# Substitutions in an antibody Fv against a cyanobacterial DUF433 domain-containing protein

The target is a DUF433 domain-containing protein from unclassified Cyanobacteriota.

Target sequence: MQPFTRITCDSEFMAGKPCIRHLPITVETIISMMASHYSTAEIRQTYPELEEADFKEVIAYAKWRIQETNPIDIGNKKVEKICESAT

Starting Fv, numbered sequentially along each chain: VH: QVQLVQSGAEVRKPGASVKVSCKASGDTFNIPALSWVRQAPGQGLEWMGGIFPVLDMTNYAQAFQGRVTITANESTSTAYMELSSLRSEDTAIYYCARLTFEHFILDYWGAGTLVTVSS VL: DIQMTQSPSTLSASIGDRVTITCRASEGIYNDLAWYQQKPGKAPKLLIYKASTLQSGAPSRFSGSGSGTDFTLTISSLQPDDFATYYCQQNYKFPLTFGGGTKLEIK

This is the structural model for those sequences.
Amino acid sequence: MQPFTRITCDSEFMAGKPCIRHLPITVETIISMMASHYSTAEIRQTYPELEEADFKEVIAYAKWRIQETNPIDIGNKKVEKICESAT
Amino acid sequence: QVQLVQSGAEVRKPGASVKVSCKASGDTFNIPALSWVRQAPGQGLEWMGGIFPVLDMTNYAQAFQGRVTITANESTSTAYMELSSLRSEDTAIYYCARLTFEHFILDYWGAGTLVTVSS
Amino acid sequence: DIQMTQSPSTLSASIGDRVTITCRASEGIYNDLAWYQQKPGKAPKLLIYKASTLQSGAPSRFSGSGSGTDFTLTISSLQPDDFATYYCQQNYKFPLTFGGGTKLEIK
């Protein structure tokens, strides 16, 4: 699996929570809105900065996080947990 | 206020199946993920599996793979856990709990459903 | 699977005491550790997550510490409401796994 380029984890931003492209919009917020049956169009009305590719990557990231049991291999390198709380 | 309301106690014979429900209620409640955790009498907590409806995924602990089925009906905000081929060791309280996505913590729990398996 | 070992299994203490409960993971889990409180006949209740972050509404006398494999839950001054069973849980990898529990009893 390739690394996620649209998911950022910065210990100095949003308390290290996984966010979309350093926007103050968390992965959990987007997933929770989808769970409340908001369409991507409706979510973009609330967060106009979001791009269609952001939603695809949020879903792919969420699926990866749920199935993670080992570090992801990228080429001949192992990838640690992509997002990790600084605290 | 967020609440998870579980179905009532069940009594089953060995070899049967049981299906427990968990309904979410509350004006602001959403369920990105929901887990089932059981607790046998005098024992600790054991995670059985979870459902992630937005992702169209389920994840089962290895010990329950093949015997547990977790489903959800999103129109009724209700999740179900079915455990088959029951044994006396399956006598336990079965909890549903909301699983947060960011940290995978169980931040809201149902009151539990006692399932008794006796011959 | 990551195994979580709690100690002690039972702890007797008096109101006003400072108590410490420990939890060890079989492999490094960073700070992906939660603590739950369970009273008899009740569901567990989330108390602490990310090893040291107090859940909203939890009393400030509870604190958590640790990272990697070794973690502690501390109650600075026991209150009557604190006599319960406490469970740690790792949330680093699926399946999620719990420690065996620590029953805190009145001395």
């Amino acid at each position: 699996m390739q690394p996620f380029t649209r998911i950022t984890c910065d210990s100095e931003f949003m308390a290290g929570k996984p966010c979309i492209r350093h926007l103050p919009i968390t992965v959990e917020t987007i997933i929770s809105m989808m769970a409340s049956h908001y369409s991507t169009a409706e979510i973009r009305q609330t967060y106009p900065e979001l791009e269609e590719a952001d939603f695809k990557e949020v879903i792919a990231y969420a699926k990866w996080r749920i199935q993670e049991t080992n570090p992801i291999d990228i080429g001949n390198k192992k990838v640690e947990k992509i997002c990790e709380s600084a605290t | 206020q967020v609440q998870l309301v579980q179905s009532g106690a069940e009594v089953r014979k060995p070899g049967a199946s049981v299906k427990v429900s968990c309904k979410a209620s509350g004006d602001t409640f959403n369920i990105p993920a929901l887990s089932w955790v059981r607790q046998a009498p005098g024992q600790g907590l054991e995670w059985m599996g979870g459902i992630f409806p937005v992702l169209d995924m389920t994840n089962y602990a290895q010990a329950f793979q093949g015997r547990v089925t977790i489903t959800a009906n999103e129109s009724t905000s209700t999740a179900y856990m079915e455990l088959s081929s029951l044994r006396s060791e399956d006598t336990a309280i079965y909890y549903c709990a909301r699983l947060t996505f960011e940290h995978f913590i169980l931040d809201y729990w149902g009151a539990g459903t006692l399932v008794t398996v006796s011959s | 699977d990551i195994q979580m070992t709690q100690s002690p299994s039972t702890l007797s203490a008096s109101i006003g005491d400072r108590v410490t409960i420990t939890c060890r993971a079989s492999e490094g889990i960073y700070n992906d550790l939660a603590w739950y409180q369970q009273k008899p006949g009740k569901a567990p209740k989330l108390l602490i997550y990310k090893a040291s972050t107090l859940q909203s509404g939890a009393p400030s006398r509870f604190s958590g510490s640790g990272s990697g494999t070794d973690f502690t839950l501390t109650i600075s001054s026991l209150q009557p409401d604190d006599f319960a069973t406490y469970y740690c849980q790792q949330n680093y990898k699926f399946p999620l796994t719990f420690g065996g529990g620590t029953k805190l009893e009145i001395k």

All structures and effects on binding described here come from computation, not experiment.

## Heavy-chain Glu102Leu; light-chain Tyr30His, Tyr92His and Phe94Gly

With these substitutions, the binder is expected to bind less tightly than the starting design. Originally, heavy-chain Glu102 in CDR-H3 lies against target Lys17 and Glu28, while light-chain Tyr30, Tyr92 and Phe94 meet target Glu84, Arg65 (faintly) and Ile66, respectively. The mutant cannot be placed reliably, so the cause is unresolved.

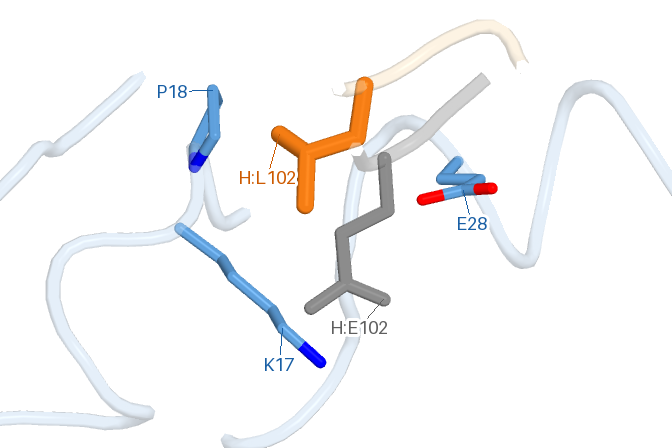
Heavy-chain Glu102Leu near target Lys17, Pro18 and Glu28, with the old side chain gray, the new one orange and target residues blue. These views use one predicted model apiece and draw its polar contacts as dashes; the text goes by what most predictions agree on, which may be fewer bonds.

## Heavy-chain Thr28Tyr and Glu102Asp

Once both substitutions are made, the binder is predicted to grip about as tightly as the starting design, which remains the current lead. Heavy-chain position 28 in CDR-H1 makes no lasting contact with either side chain. The shorter Asp102 loses target Lys17 and still holds a negative charge beside target Glu28, while heavy-chain Phe101 gains target Ile31.

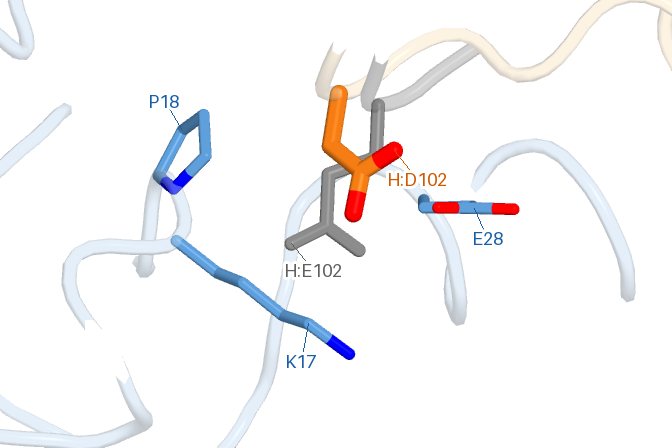
Heavy-chain Glu102Asp near target Lys17, Pro18 and Glu28.

## Heavy-chain Pro32Trp, Leu55Thr, Met57Ser and Glu102Tyr

These substitutions leave the predicted grip about as it was, and none is kept. The pose shifts, and bulky Trp32 in CDR-H1 reaches target Ile31, Ala62 and Ile66. Tyr102 removes the charge beside target Glu28 and meets target Pro18. In CDR-H2, however, Thr55 loses target Ile59, and Ser57 gives up methionine's packing against the target helix. Gains and losses may cancel.

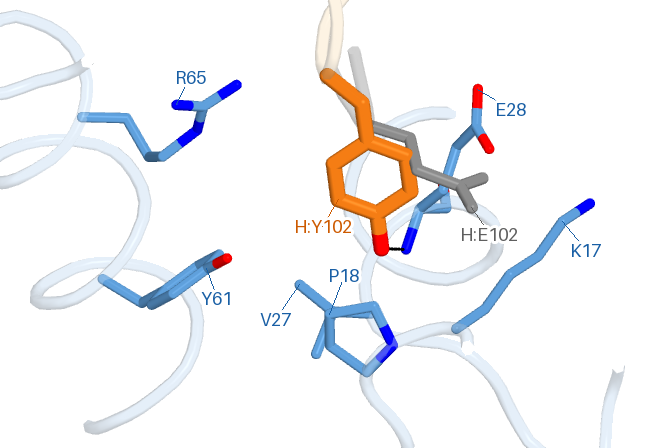
Heavy-chain Glu102Tyr near target Lys17, Pro18, Glu28 and Arg65.

## Heavy-chain Phe52Tyr, Phe101Ile and Glu102Asp; light-chain Thr53Asn

When these substitutions are introduced, predicted binding improves, and the mutant becomes the current lead. Asp102 now lies against target Lys17 and Pro18 and hydrogen-bonds to the backbone of target Glu28. Ile101 loses phenylalanine's hydrophobic packing, but its backbone bonds to Glu28. Tyr52 in CDR-H2 keeps target Ile66, and light-chain Asn53 in CDR-L2 stays clear of the target. The added hydrogen bonds may help, although no substitution can be credited individually.

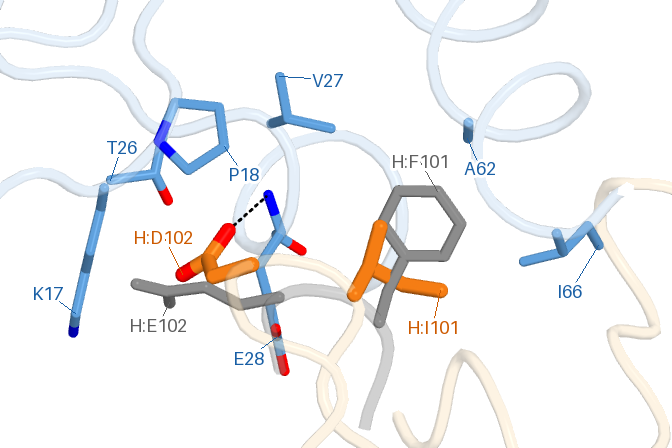
Heavy-chain Glu102Asp and Phe101Ile near target Lys17, Pro18, Glu28, Ala62 and Ile66.

## Heavy-chain Asn30Gly; light-chain Phe94Asn

Carrying both substitutions, the binder is impaired in predicted binding relative to the current lead. Gly30 in CDR-H1 trades faint contacts for a backbone hydrogen bond to target Ser36. In CDR-L3, small, polar Asn94 only grazes target Ile66, which phenylalanine covered. That lost hydrophobic contact is a plausible cause.

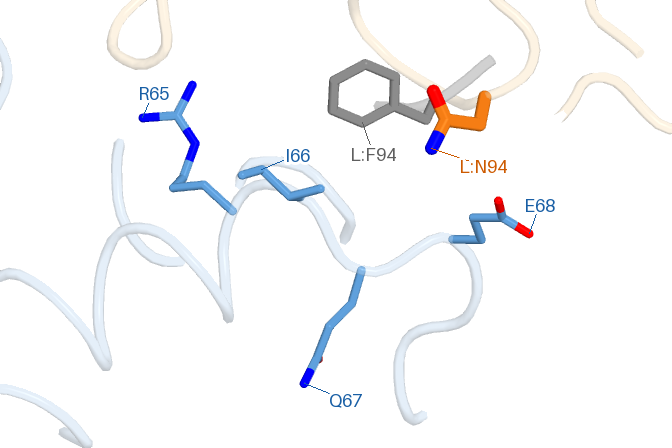
Light-chain Phe94Asn near target Arg65, Ile66, Gln67 and Glu68.

## Heavy-chain Phe29Ser and Ile101Phe

This variant is predicted to be a stronger binder and replaces the current lead. The restored Phe101 keeps the backbone bond to target Glu28 and packs against target Glu28, Ile31 and Ala62. Neighbouring Asp102 loses target Pro18 but forms a salt bridge with target Lys17. Ser29 has no stable contact, although heavy-chain Asn30 and Pro32 settle against target Ala35. The ring probably fills its site better than isoleucine, but Ser29 may also contribute.

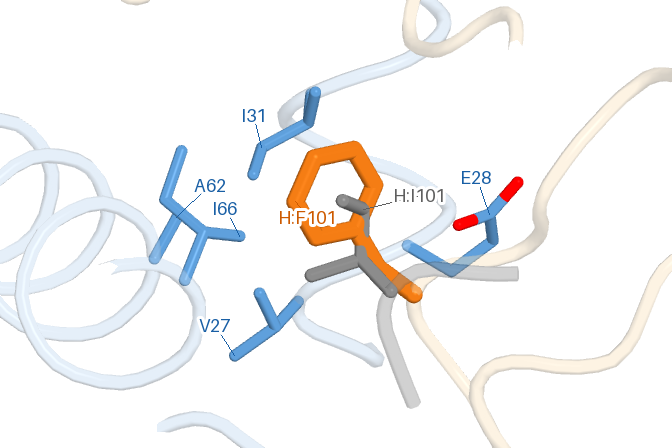
Heavy-chain Ile101Phe near target Glu28, Ile31, Ala62 and Ile66.

## Heavy-chain Asn30Val and Asn59Trp; light-chain Asp32Asn and Asn91Tyr

With these substitutions, the binder is expected to bind far less tightly. In the current lead, heavy-chain Asn30 rests on target Ala35 and Ser36, and Asn59 in CDR-H2 hydrogen-bonds to the backbone of target Ile66. Light-chain Asp32 and Asn91 contribute little direct contact. No dependable pose emerges for the mutant, so contacts cannot explain the loss.

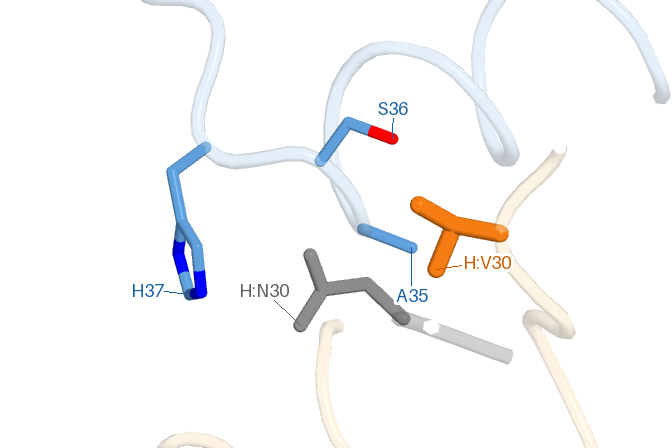
Heavy-chain Asn30Val, laid onto the earlier pose, near target Ala35, Ser36 and His37.

## Heavy-chain Asn30Trp and Asn59Tyr

Once both substitutions are made, the binder is predicted to grip far more loosely than the current lead. Trp30 keeps target Ala35 but loses Ser36. Tyr59 loses the bond to the target Ile66 backbone and finds no replacement. A compact amide may suit that backbone better than a ring, although the two effects cannot be separated.

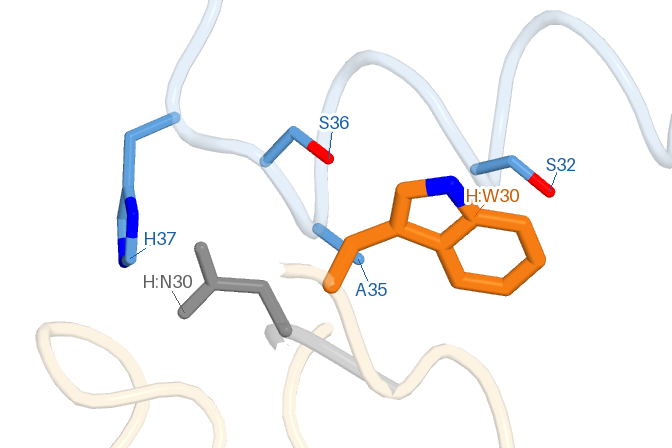
Heavy-chain Asn30Trp near target Ser32, Ala35, Ser36 and His37.

## Light-chain Phe94His

Light-chain Phe94His loosens the predicted grip. Phenylalanine packs against target Arg65 and Ile66, whereas histidine keeps only Ile66 and hydrogen-bonds to its backbone. The new bond apparently does not compensate for a smaller, more polar ring.

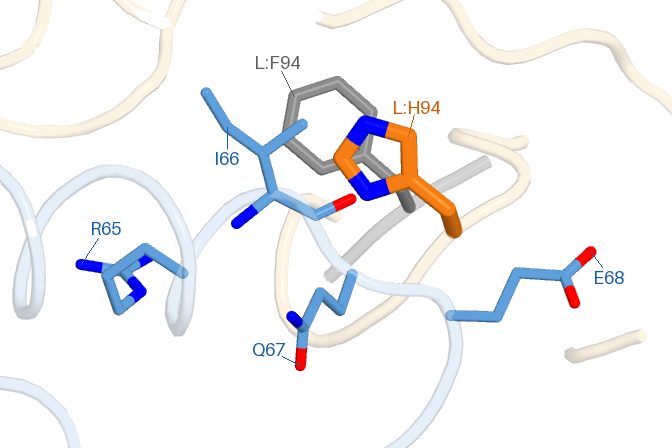
Light-chain Phe94His near target Arg65, Ile66, Gln67 and Glu68.

## Heavy-chain Asn30Thr, Leu55Phe and Phe101Val; light-chain Tyr92Phe

When these substitutions enter the current lead, predicted binding is greatly weakened. Phe55 extends its packing to target Ile31 and Ile66, and light-chain Phe92 keeps target Lys81. However, Thr30 only brushes the target, Val101 loses target Glu28 and Ala62, and heavy-chain Asp102 loses its salt bridge. The losses in CDR-H3 may outweigh the broader packing in CDR-H2.

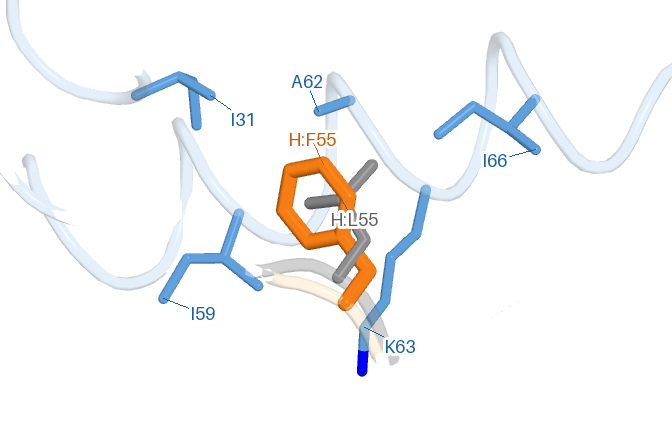
Heavy-chain Leu55Phe near target Ile31, Ile59, Ala62, Lys63 and Ile66.

## Heavy-chain Pro32Ala, Phe101Val and Phe104Arg; light-chain Tyr30Ile

Carrying these substitutions, the binder is predicted to fall behind the current lead. Arg104 in CDR-H3 gains a salt bridge with target Glu68 and a bond to the target Arg65 backbone, but sits near Arg65's positive charge. Ala32 and Val101 lose packing on target Ile31, and light-chain Ile30 loses target Glu84. Heavy-chain Asp102 again parts from target Lys17. The new polar contacts seem insufficient to offset these losses.

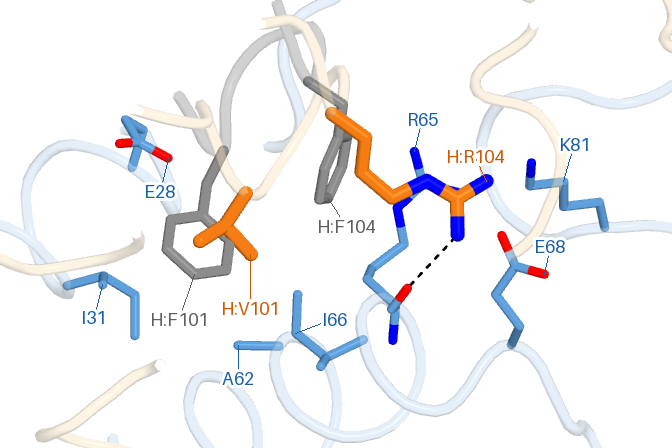
Heavy-chain Phe101Val and Phe104Arg near target Glu28, Ile31, Ala62, Arg65 and Glu68.

## Heavy-chain His103Gln

The His103Gln variant is predicted to be a weaker binder than the current lead. Histidine in CDR-H3 packs against target Lys17, whereas glutamine only skims target Ala15 and Lys17. The salt bridge from heavy-chain Asp102 also disappears, suggesting that a ring helps position the lysine.

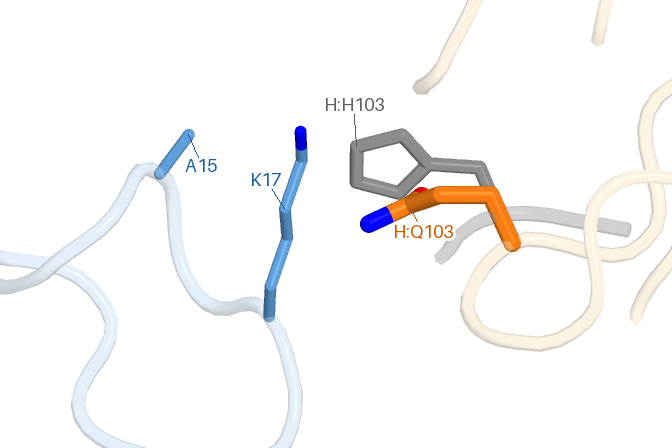
Heavy-chain His103Gln near target Ala15 and Lys17.

## Heavy-chain Leu55Val and Asp102Ser

With both substitutions, the binder is expected to bind less tightly. The shorter Val55 keeps target Ile59 and Lys63 but loses Ala62. Ser102 removes the like charge beside target Glu28 and bonds to it through the backbone, but forfeits the salt bridge with target Lys17. Either loss could be responsible.

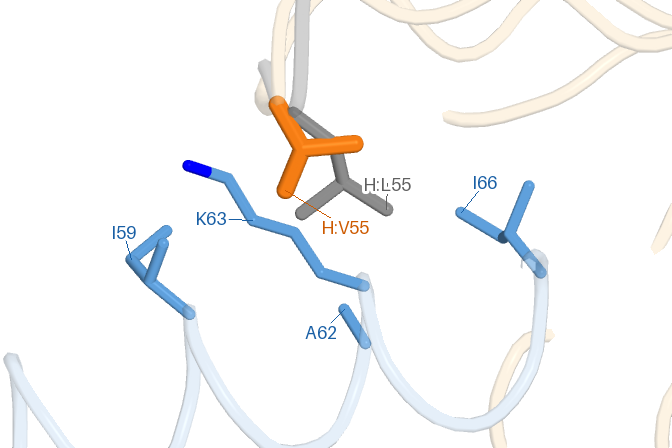
Heavy-chain Leu55Val near target Ile59, Ala62, Lys63 and Ile66.

## Heavy-chain His103Tyr

Once His103Tyr is made, the binder is predicted to grip more tightly, and this mutant becomes the current lead. Tyrosine preserves the packing on target Lys17 and adds a hydrogen bond to the target Ala15 backbone, probably through its far-reaching hydroxyl. Heavy-chain Asp102 no longer brings its charge close to target Glu28, while heavy-chain Pro32 and Leu55 gain target Ser32 and Ile66, respectively.

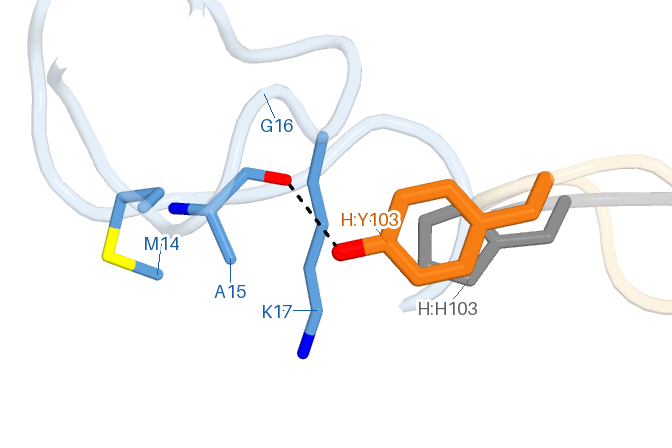
Heavy-chain His103Tyr near target Met14, Ala15, Gly16 and Lys17.

## Heavy-chain Phe104Glu

Heavy-chain Phe104Glu greatly loosens the predicted grip. Phenylalanine lies against target Arg65, but glutamate forms no salt bridge there. Instead, the binder adopts a different pose, with Glu104 against target Ser39 and hydrogen-bonded to target Thr40. The ring's packing on the arginine may help hold the original arrangement.

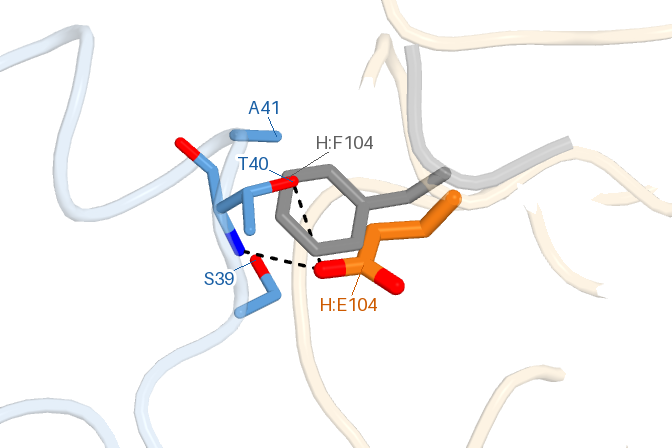
Heavy-chain Phe104Glu, with the old binder laid onto the new pose, near target Ser39, Thr40 and Ala41.

## Heavy-chain Tyr52Gln, Asn59Gly and Tyr103Ile; light-chain Tyr92Leu

When these substitutions are introduced, predicted binding is sharply weakened. In the current lead, heavy-chain Tyr52 and Asn59 engage target Ile66, Tyr103 holds target Ala15 and Lys17, and the light-chain Tyr92 backbone bonds to target Arg65. Removing these rings and the amide disturbs several sites together, but the mutant's pose is too uncertain to identify a cause.

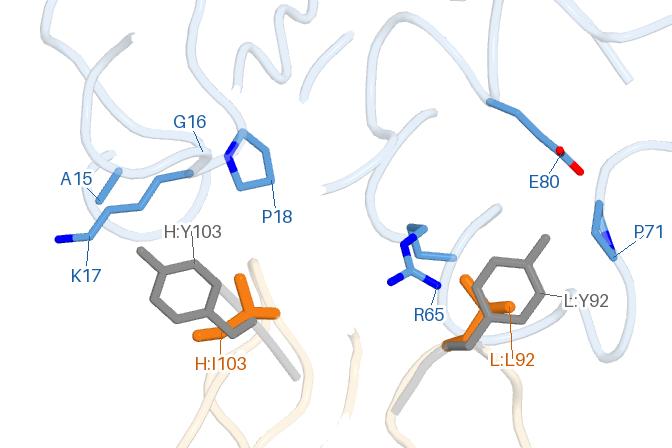
Light-chain Tyr92Leu and heavy-chain Tyr103Ile, laid onto the earlier pose, near target Ala15, Lys17, Arg65 and Glu80.

## Heavy-chain Phe101Ile; light-chain Phe94Asn

Carrying both substitutions, the binder is severely impaired in predicted binding. Ile101 retains target Ile31 and Ala62 but loses both packing and hydrogen bonding with target Glu28. Asn94 loses target Arg65 and the backbone bond with Glu68, and scarcely reaches Ile66. Both smaller side chains appear to leave target surface uncovered.

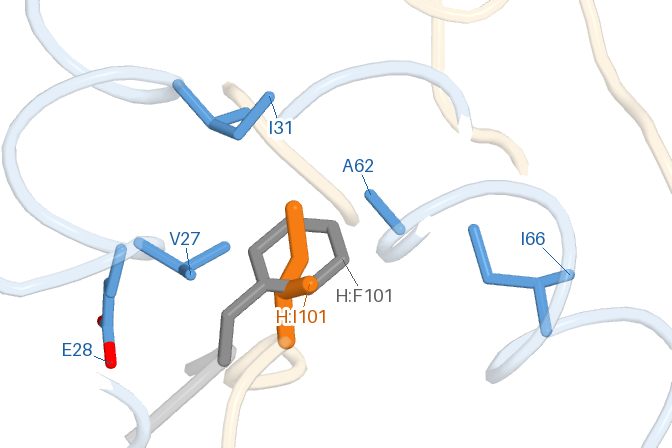
Heavy-chain Phe101Ile near target Val27, Glu28, Ile31, Ala62 and Ile66.

## Light-chain Phe94Asn

The Phe94Asn variant is predicted to be a weaker binder than the current lead. Asparagine hydrogen-bonds to the target Ile66 backbone, but loses the packing on target Arg65 and Ile66 and the bond with Glu68. The decline is smaller than with heavy-chain Phe101Ile added, which suggests that each phenylalanine contributes.

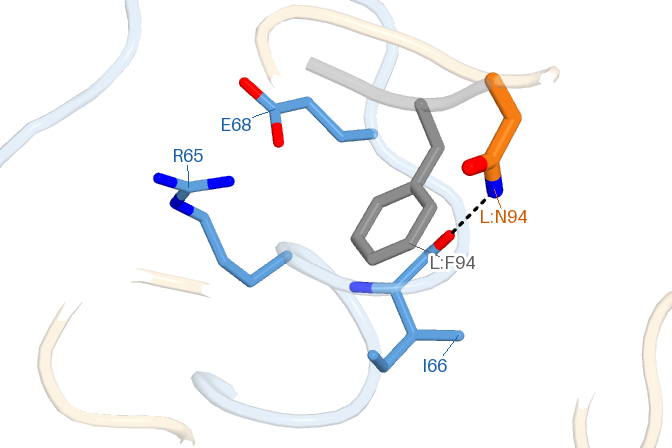
Light-chain Phe94Asn near target Arg65, Ile66 and Glu68.

## The final design and what the predictions favor

The best design carries heavy-chain Phe29Ser, Phe52Tyr, Glu102Asp and His103Tyr with light-chain Thr53Asn. Its interface is confidently modelled, and it is predicted to bind far better than the starting Fv.

Final sequence: VH: QVQLVQSGAEVRKPGASVKVSCKASGDTSNIPALSWVRQAPGQGLEWMGGIYPVLDMTNYAQAFQGRVTITANESTSTAYMELSSLRSEDTAIYYCARLTFDYFILDYWGAGTLVTVSS VL: DIQMTQSPSTLSASIGDRVTITCRASEGIYNDLAWYQQKPGKAPKLLIYKASNLQSGAPSRFSGSGSGTDFTLTISSLQPDDFATYYCQQNYKFPLTFGGGTKLEIK

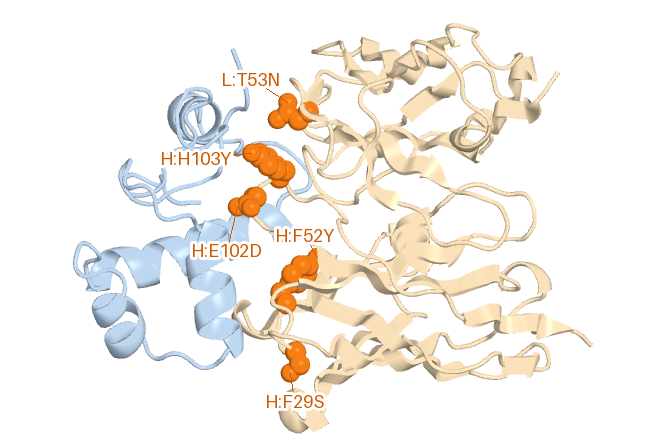
The final complex, with the target pale blue, the binder pale orange and side chains that differ from the start as orange spheres.

The predictions favor aromatic side chains in CDR-H3 and CDR-L3. The clearest cases are heavy-chain Tyr103 at target Ala15 and Lys17, and heavy-chain Phe104 and light-chain Phe94 around target Arg65 and Ile66. Heavy-chain Phe101 is also favored over isoleucine against target Glu28, Ile31 and Ala62.

Other preferences are less certain because they rest on combined substitutions. Heavy-chain Asp102 supplies a salt bridge to target Lys17, although a mutant with tyrosine there holds level. Heavy-chain Tyr52, Leu55 and Met57 provide hydrophobic cover for the target helix around Ile66. Every mutant replacing heavy-chain Asn30, beside target Ala35, or Asn59, which bonds to the target Ile66 backbone, is predicted to be weaker.

The predictions argue against shrinking the interface rings or exchanging them for charged or small polar side chains, even when a new hydrogen bond results. They favor a hydrogen bond added while the packing is preserved, as with heavy-chain Tyr103.